Target, an archease domain-containing protein from Planctomycetota: MEEYFFLDNIATADVAIESRGDTLEELFSASATATFEVMADTREIQLEIKKVLHLENSEIDGLLFDWLAEIIYLKDSECMLFGKYVINVTKNRNYQLDAEIFGEEINQTRHDLRCDVKAITFHLFEVYKKNGKWISRFILDL

Starting minibinder: MTYEDVVKRVLEEFPDLKAKLVEAKNGTILLRVKDEDEHIRLYELPSEEELEIFYEKVRENLRELREEFREEAEQ

All structures and effects on binding described here are computed predictions, not laboratory measurements.

## Candidate 1

Would the binder mutations Leu30→Val/Phe69→Ala/Glu72→Asp be likely to compromise its hold on the target?

Result: Unlikely; the predicted hold tightens greatly, and this becomes the parent sequence, the base for further mutations until a candidate improves on it. The starting design cannot be placed reliably on the target. Now Val30, in the binder's second strand, rests against target Phe122, and Asp72, in its second helix, forms a salt bridge with target Lys130. Ala69 makes no lasting contact, and no mutation can take the credit alone.

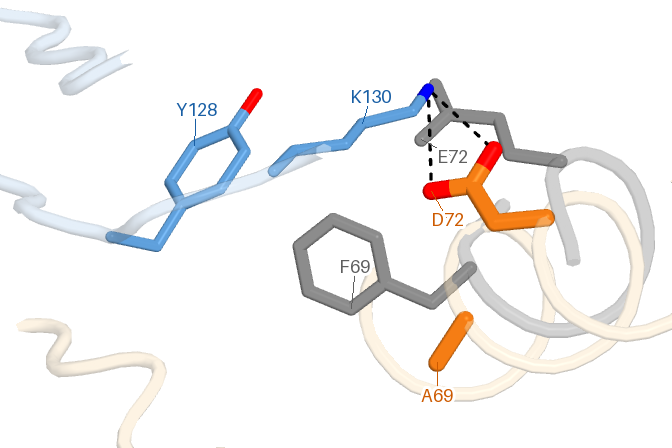
Glu72→Asp/Phe69→Ala near target Tyr128 and Lys130, with old side chains gray, new ones orange and target residues blue. Throughout, dashed lines are the polar contacts of just the one model drawn; only those that persist from model to model count as bonds in the text.

## Candidate 2

How would you rate Lys25→Leu/Glu44→Asp/Leu65→Arg/Asp72→Met as a modification to binding?

Result: Very harmful, by prediction, and the parent sequence stays. No dependable binding arrangement emerges. In the parent sequence, loop residue Lys25 pairs with target Asp66, and Asp72 with target Lys130. Uncharged replacements cannot make these salt bridges, which may contribute.

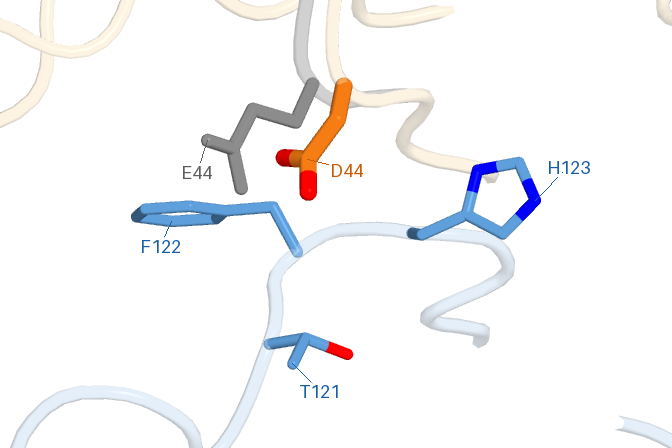
Glu44→Asp beside target Thr121, Phe122 and His123.

## Candidate 3

Which way does affinity move with Lys57→Glu?

Result: Upward, in the prediction, so Glu57 joins the parent sequence. Neither residue at this second-helix position keeps contact with the target. Elsewhere, binder Tyr43 gains contact with target His123, while Glu44 settles against target Phe122 and hydrogen bonds to its backbone. The charge reversal presumably acts indirectly.

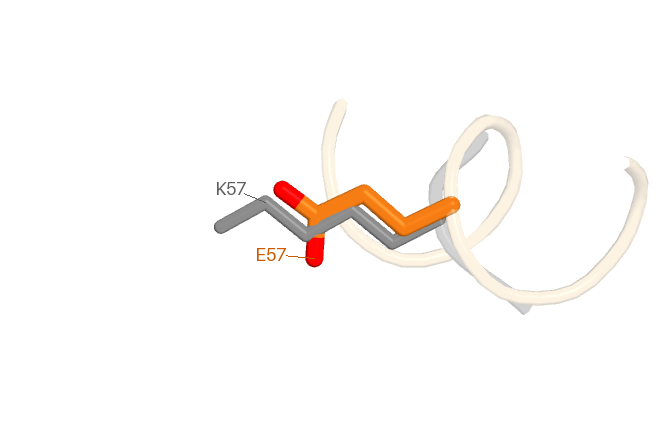
Lys57→Glu, with no target residue near enough to draw.

## Candidate 4

Does Glu38→Asp/Glu44→Lys/Asp72→Ala gain or lose affinity compared with the parent sequence?

Result: It loses predicted affinity and is set aside. Lys44, in the third strand, keeps the backbone hydrogen bond to target His123 but loses glutamate's bond and packing with target Phe122. Ala72 gives up the salt bridge to target Lys130. Either loss could matter; position 38 only grazes the target before and after.

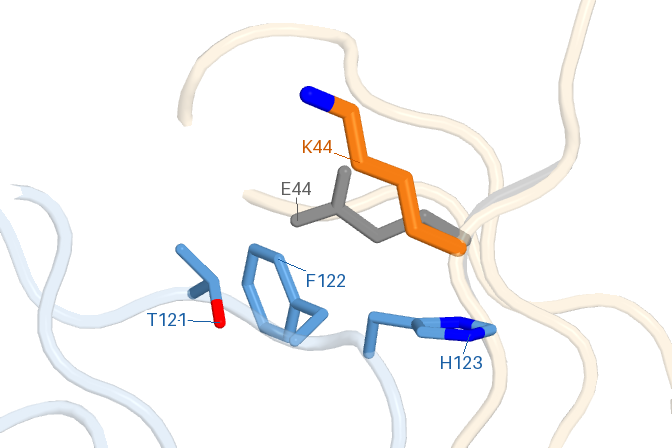
Glu44→Lys beside target Thr121, Phe122 and His123.

## Candidate 5

Is the effect of Lys25→Asp/Arg32→Lys/Glu44→Asp on affinity positive, negative or null?

Result: Strongly negative, as modelled. Lys32 preserves the salt bridges to target Glu59 and Asp61, but Asp25 loses the one to target Asp66. Asp44 no longer hydrogen bonds to the backbone of target Phe122, plausibly because it is one carbon shorter than glutamate.

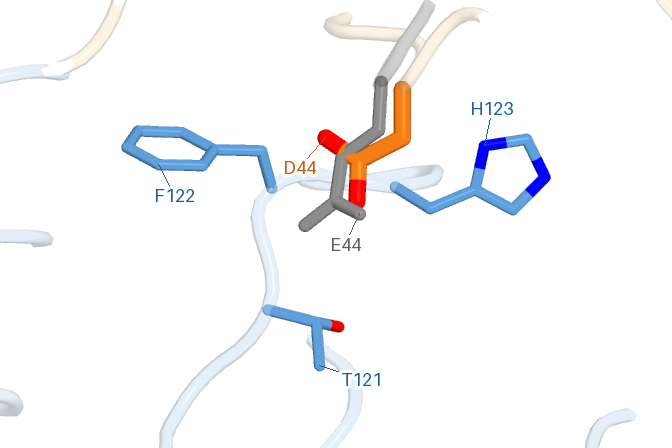
Glu44→Asp with target Thr121, Phe122 and His123.

## Candidate 6

Would Glu38→Met/Ile40→Glu/Glu44→Lys be likely to loosen the binder's grip?

Result: Yes, the predicted grip weakens severely, and the binder has no reliable placement. Ile40, in the third strand, lies against target Asp61 in the parent sequence. Glutamate there would bring two negative charges together, a possible cost on top of replacing Glu44.

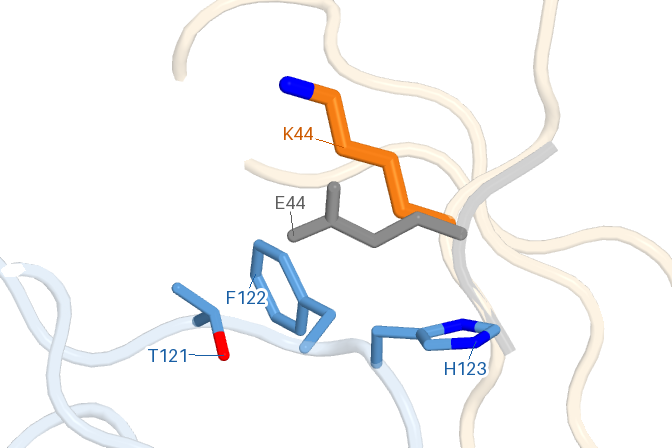
Glu44→Lys, overlaid on the parent sequence's pose, near target Thr121, Phe122 and His123.

## Candidate 7

How does Leu42→Thr rate as a change to binding?

Result: Harmful, the prediction says. Leu42, in the third strand, nestles against target Phe122 and Phe125. Threonine keeps the backbone pairing with target Leu124 and Phe125 and adds a hydrogen bond to the Phe122 backbone, but loses packing against both rings; binder Tyr43 also leaves target His123. The extra polar bond apparently cannot repay the lost hydrophobic contact.

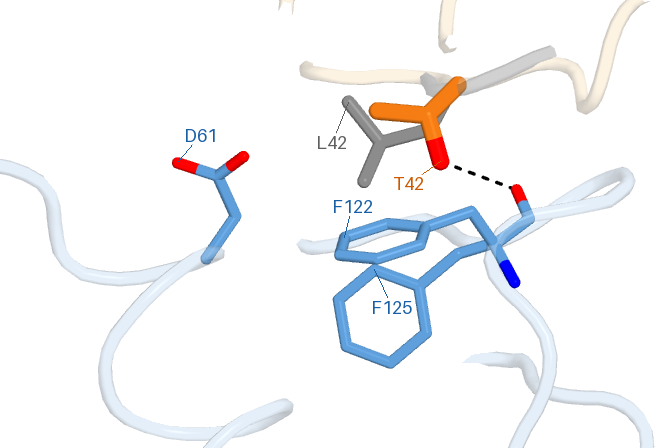
Leu42→Thr among target Asp61, Phe122 and Phe125.

## Candidate 8

In which direction does Glu68→Gln move affinity?

Result: Nowhere; predicted affinity stays about level, and the parent sequence keeps Glu68. This second-helix glutamate only brushes target Arg137, and glutamine makes no persistent contact, so the charge seems to contribute little.

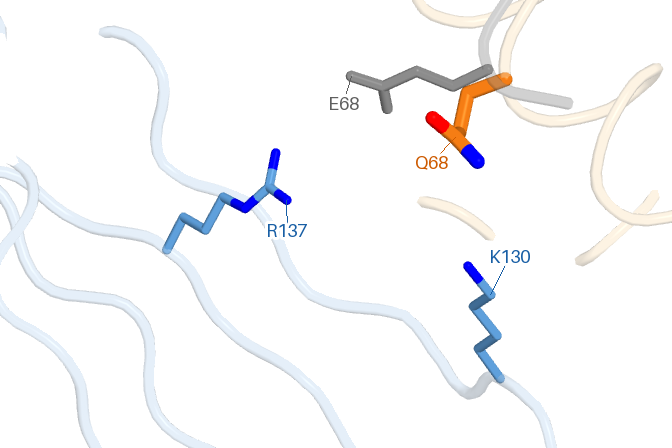
Glu68→Gln near target Lys130 and Arg137.

## Candidate 9

Is affinity gained or lost with Glu38→Trp/His39→Arg/Asn61→Lys?

Result: Much predicted affinity is lost, along with any trustworthy pose. Binder Glu38 and Asn61 hardly touch the target in the parent sequence, but His39, in the third strand, hydrogen bonds to target Glu126 and leans on Tyr128. Long, flexible arginine may not reproduce that compact ring's fit, though the other mutations could also interfere.

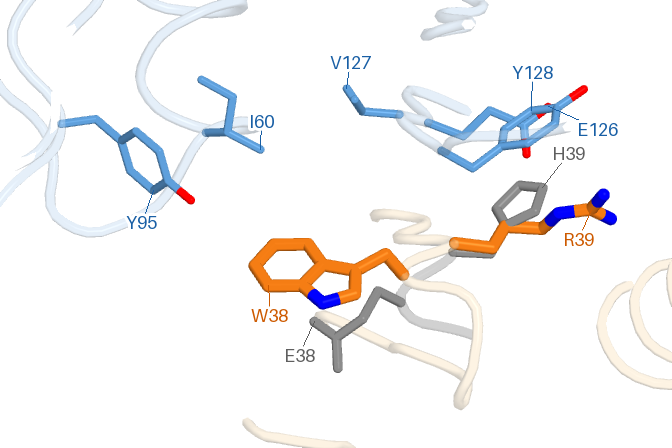
His39→Arg/Glu38→Trp near target Glu126, Val127 and Tyr128.

## Candidate 10

Does Thr28→Ile/Tyr43→Asp/Glu44→Leu/Glu68→Arg have a positive, negative or null effect on affinity?

Result: A large negative effect is predicted. Ile28 and Leu44 only skim target Phe122, where their predecessors pack. Asp43 trades tyrosine's packing against target His123 and Leu124 for a hydrogen bond to His123. Arg68 gains a salt bridge to target Glu126 but sits near the like charge of target Arg137. The new polar contacts seem a poor exchange.

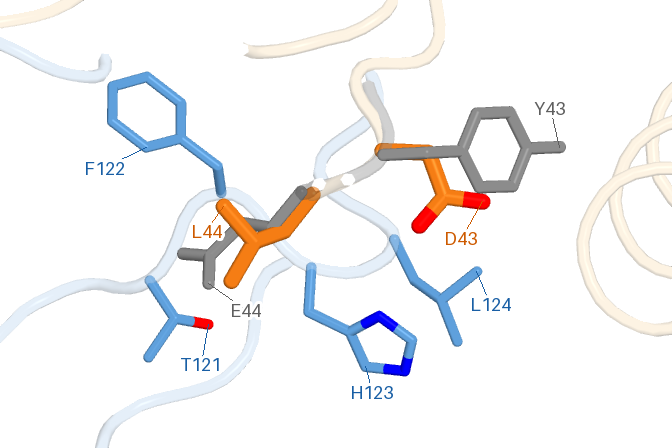
Glu44→Leu/Tyr43→Asp beside target Phe122, His123 and Leu124.

## Candidate 11

Would Glu38→Lys/Ile40→Trp/Tyr43→Arg/Glu44→Asn be likely to compromise the binder's hold?

Result: Yes, drastically, according to the prediction. All four mutations fall in the third strand, and no convincing complex remains. Tryptophan may be too bulky where Ile40 meets target Asp61, and the contacts of Tyr43 and Glu44 around target His123 are also at risk.

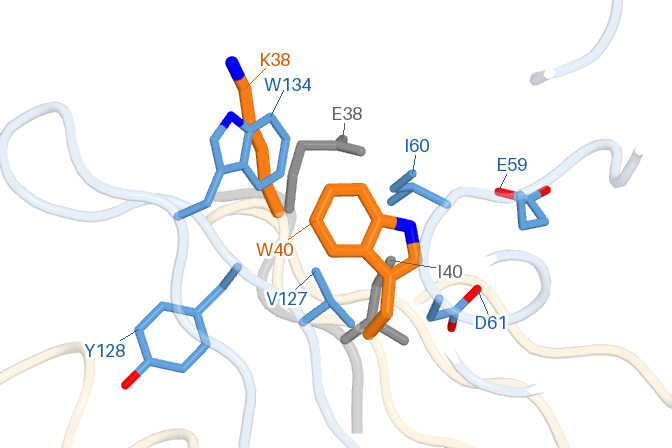
Ile40→Trp/Glu38→Lys near target Ile60, Asp61 and Val127.

## Candidate 12

What rating would you give Glu38→Gly/Leu65→Gly/Arg66→Glu/Glu71→Arg for binding?

Result: Beneficial, as computed, and all four mutations enter the parent sequence. Position 38 still only grazes target Val127, and the three second-helix positions have no stable target contact before or after. Binder Arg41 is no longer close to target Arg137, which may ease repulsion, but the mutated residues' own contacts do not explain the gain.

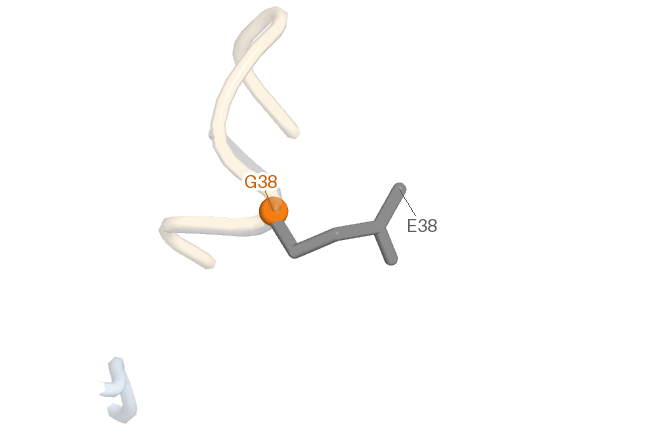
Glu38→Gly, with no target residue near enough to draw.

## Candidate 13

Where does affinity go with Tyr43→His/Glu44→Leu/Phe54→Trp?

Result: Sharply downward, in the model. Tyr43, Glu44 and the second helix's Phe54 all press against target His123, and none of their replacements does. Leu44 still meets target Phe122, but without glutamate's hydrogen bond. Dismantling the cluster around that histidine is a likely cause.

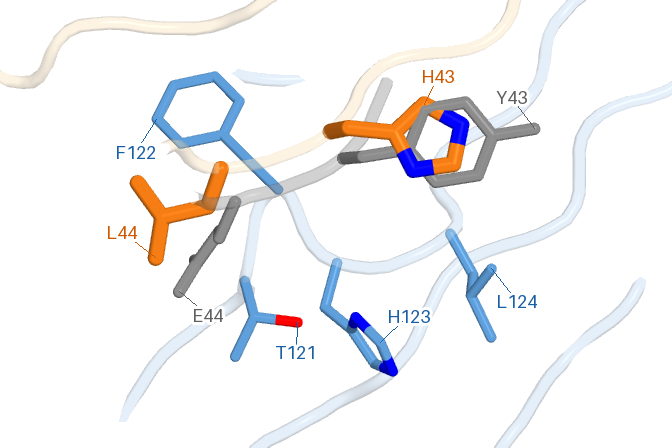
Glu44→Leu/Tyr43→His beside target Phe122, His123 and Leu124.

## Candidate 14

Compared with the parent sequence, does His39→Asp/Tyr43→Lys/Asp72→Gly gain or lose affinity?

Result: It is predicted to lose a great deal, and its position on the target becomes uncertain. Asp39 would put negative charge beside target Glu126, Lys43 removes an aromatic ring, and Gly72 cannot form a salt bridge with target Lys130. Any of these could contribute.

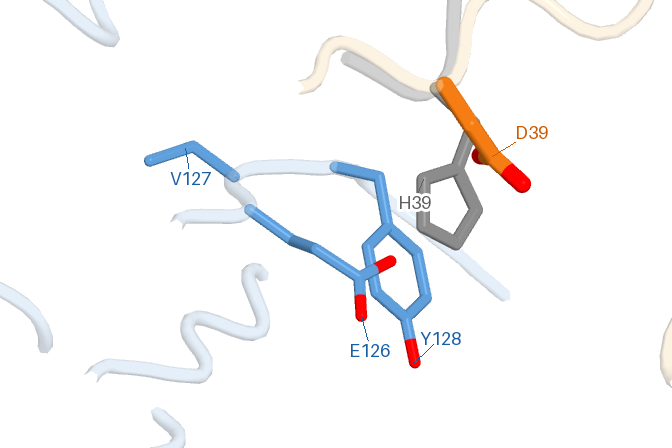
His39→Asp near target Glu126, Val127 and Tyr128.

## Candidate 15

Is Gly38→Tyr/His39→Ile/Ile40→Arg/Leu42→Lys positive, negative or null for affinity?

Result: Heavily negative in the prediction, with no credible docking. In the parent sequence, Ile40 pairs backbones with target Val127, and Leu42 with target Leu124 and Phe125. Charged replacements may unsettle that pairing, particularly lysine beside the target's phenylalanines.

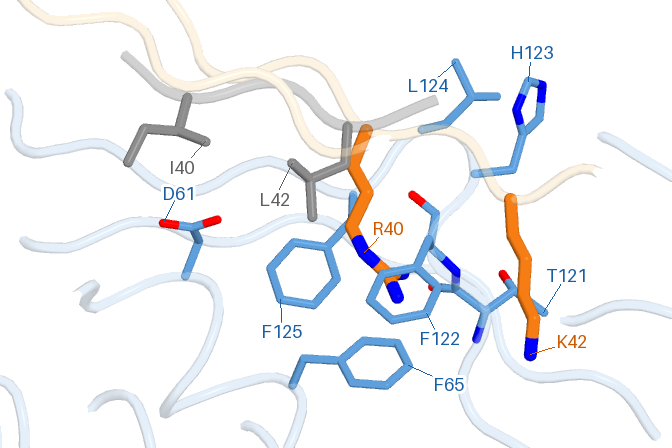
Ile40→Arg/Leu42→Lys, overlaid on the parent sequence's pose, near target Asp61, Phe122 and Phe125.

## Candidate 16

Is Phe54→Lys likely to weaken the hold on the target?

Result: Yes, a weaker hold is expected. Phenylalanine packs against target His123, whereas lysine scarcely reaches it. Binder Tyr43 also loses its packing on that histidine, Glu44 its backbone bond to it, and Leu42 its contact with target Phe122. The ring therefore seems to brace the third strand against the target.

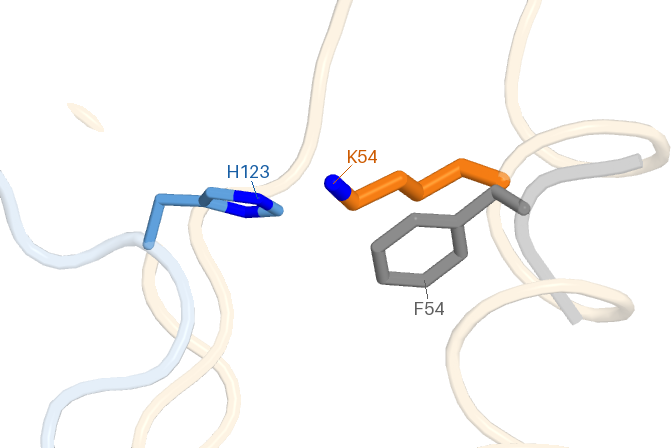
Phe54→Lys beside target His123.

## Candidate 17

How would you judge Val30→Leu/Ile40→Ala/Ala69→Phe as a modification to binding?

Result: Very harmful, as modelled. Leu30 still meets target Phe122, Ala40 keeps its contacts with target Asp61 and Val127, and position 69 remains without a steady partner. Elsewhere, despite some new contacts, binder Arg32 loses its salt bridge to target Glu59, Arg41 its packing on target Glu126, and Leu42 its backbone bond to target Leu124. Altered side-chain sizes may shift the whole fit.

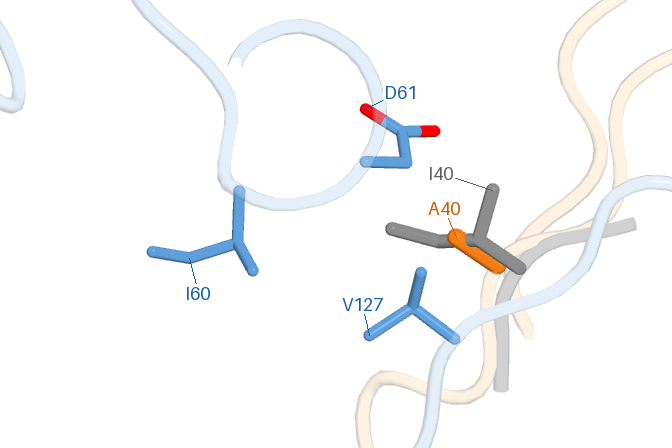
Ile40→Ala near target Ile60, Asp61 and Val127.

## Candidate 18

Which way does Glu36→Gln take affinity?

Result: Neither way; computed affinity is about the same, and Glu36 stays. This loop position has no lasting target contact with either side chain, which probably explains its indifference.

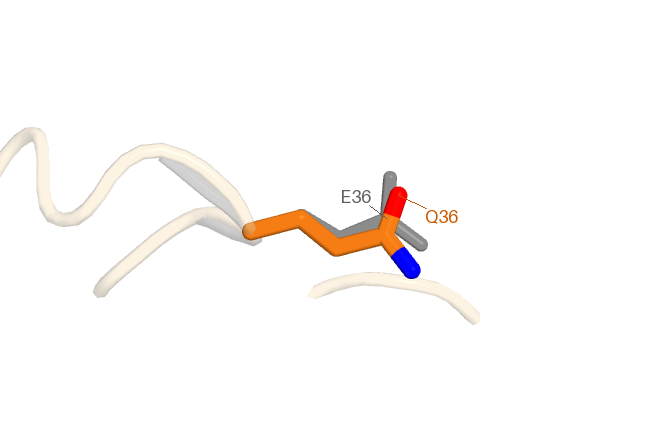
Glu36→Gln, with no target residue near enough to draw.

## What the target asks of a binder

The best design is candidate 12, predicted to bind far better than the start. It carries Leu30→Val/Glu38→Gly/Lys57→Glu/Leu65→Gly/Arg66→Glu/Phe69→Ala/Glu71→Arg/Glu72→Asp.

Final sequence: MTYEDVVKRVLEEFPDLKAKLVEAKNGTIVLRVKDEDGHIRLYELPSEEELEIFYEEVRENLREGEEEARRDAEQ

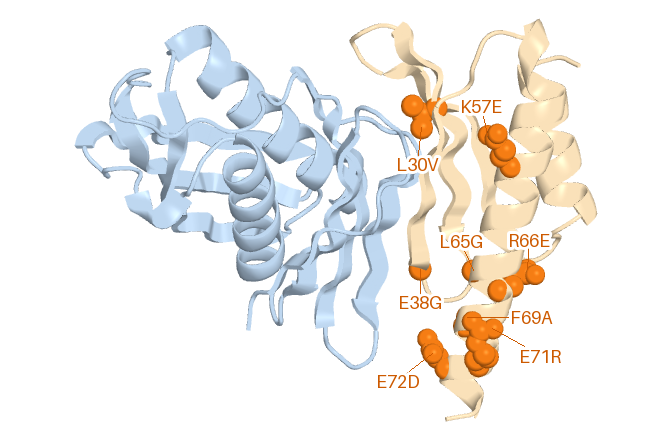
The final complex, with the target pale blue, the binder pale orange and side chains that differ from the start as orange spheres.

The predictions favor a binder whose third strand pairs backbones with target Leu124, Phe125 and Val127. Single mutations give the clearest support for hydrophobic leucine at binder position 42, against target Phe122 and Phe125, and phenylalanine at 54, against target His123; glutamate at 57 helps without steady contact. Binder Ala24, Thr28 and Val30 supply compact side chains around target Phe122.

Combined mutations suggest, less firmly, keeping the rings of binder His39 and Tyr43, the branched Ile40, and the length and hydrogen bonding of Glu44. Complementary charges complete the modelled interface: binder Arg32 with target Glu59 and Asp61, Arg41 with target Glu126, and Asp72 with target Lys130. The predictions disfavor trading packing for polar contacts, placing charges at binder positions 40, 42 or 54, and thinning the cluster around target His123.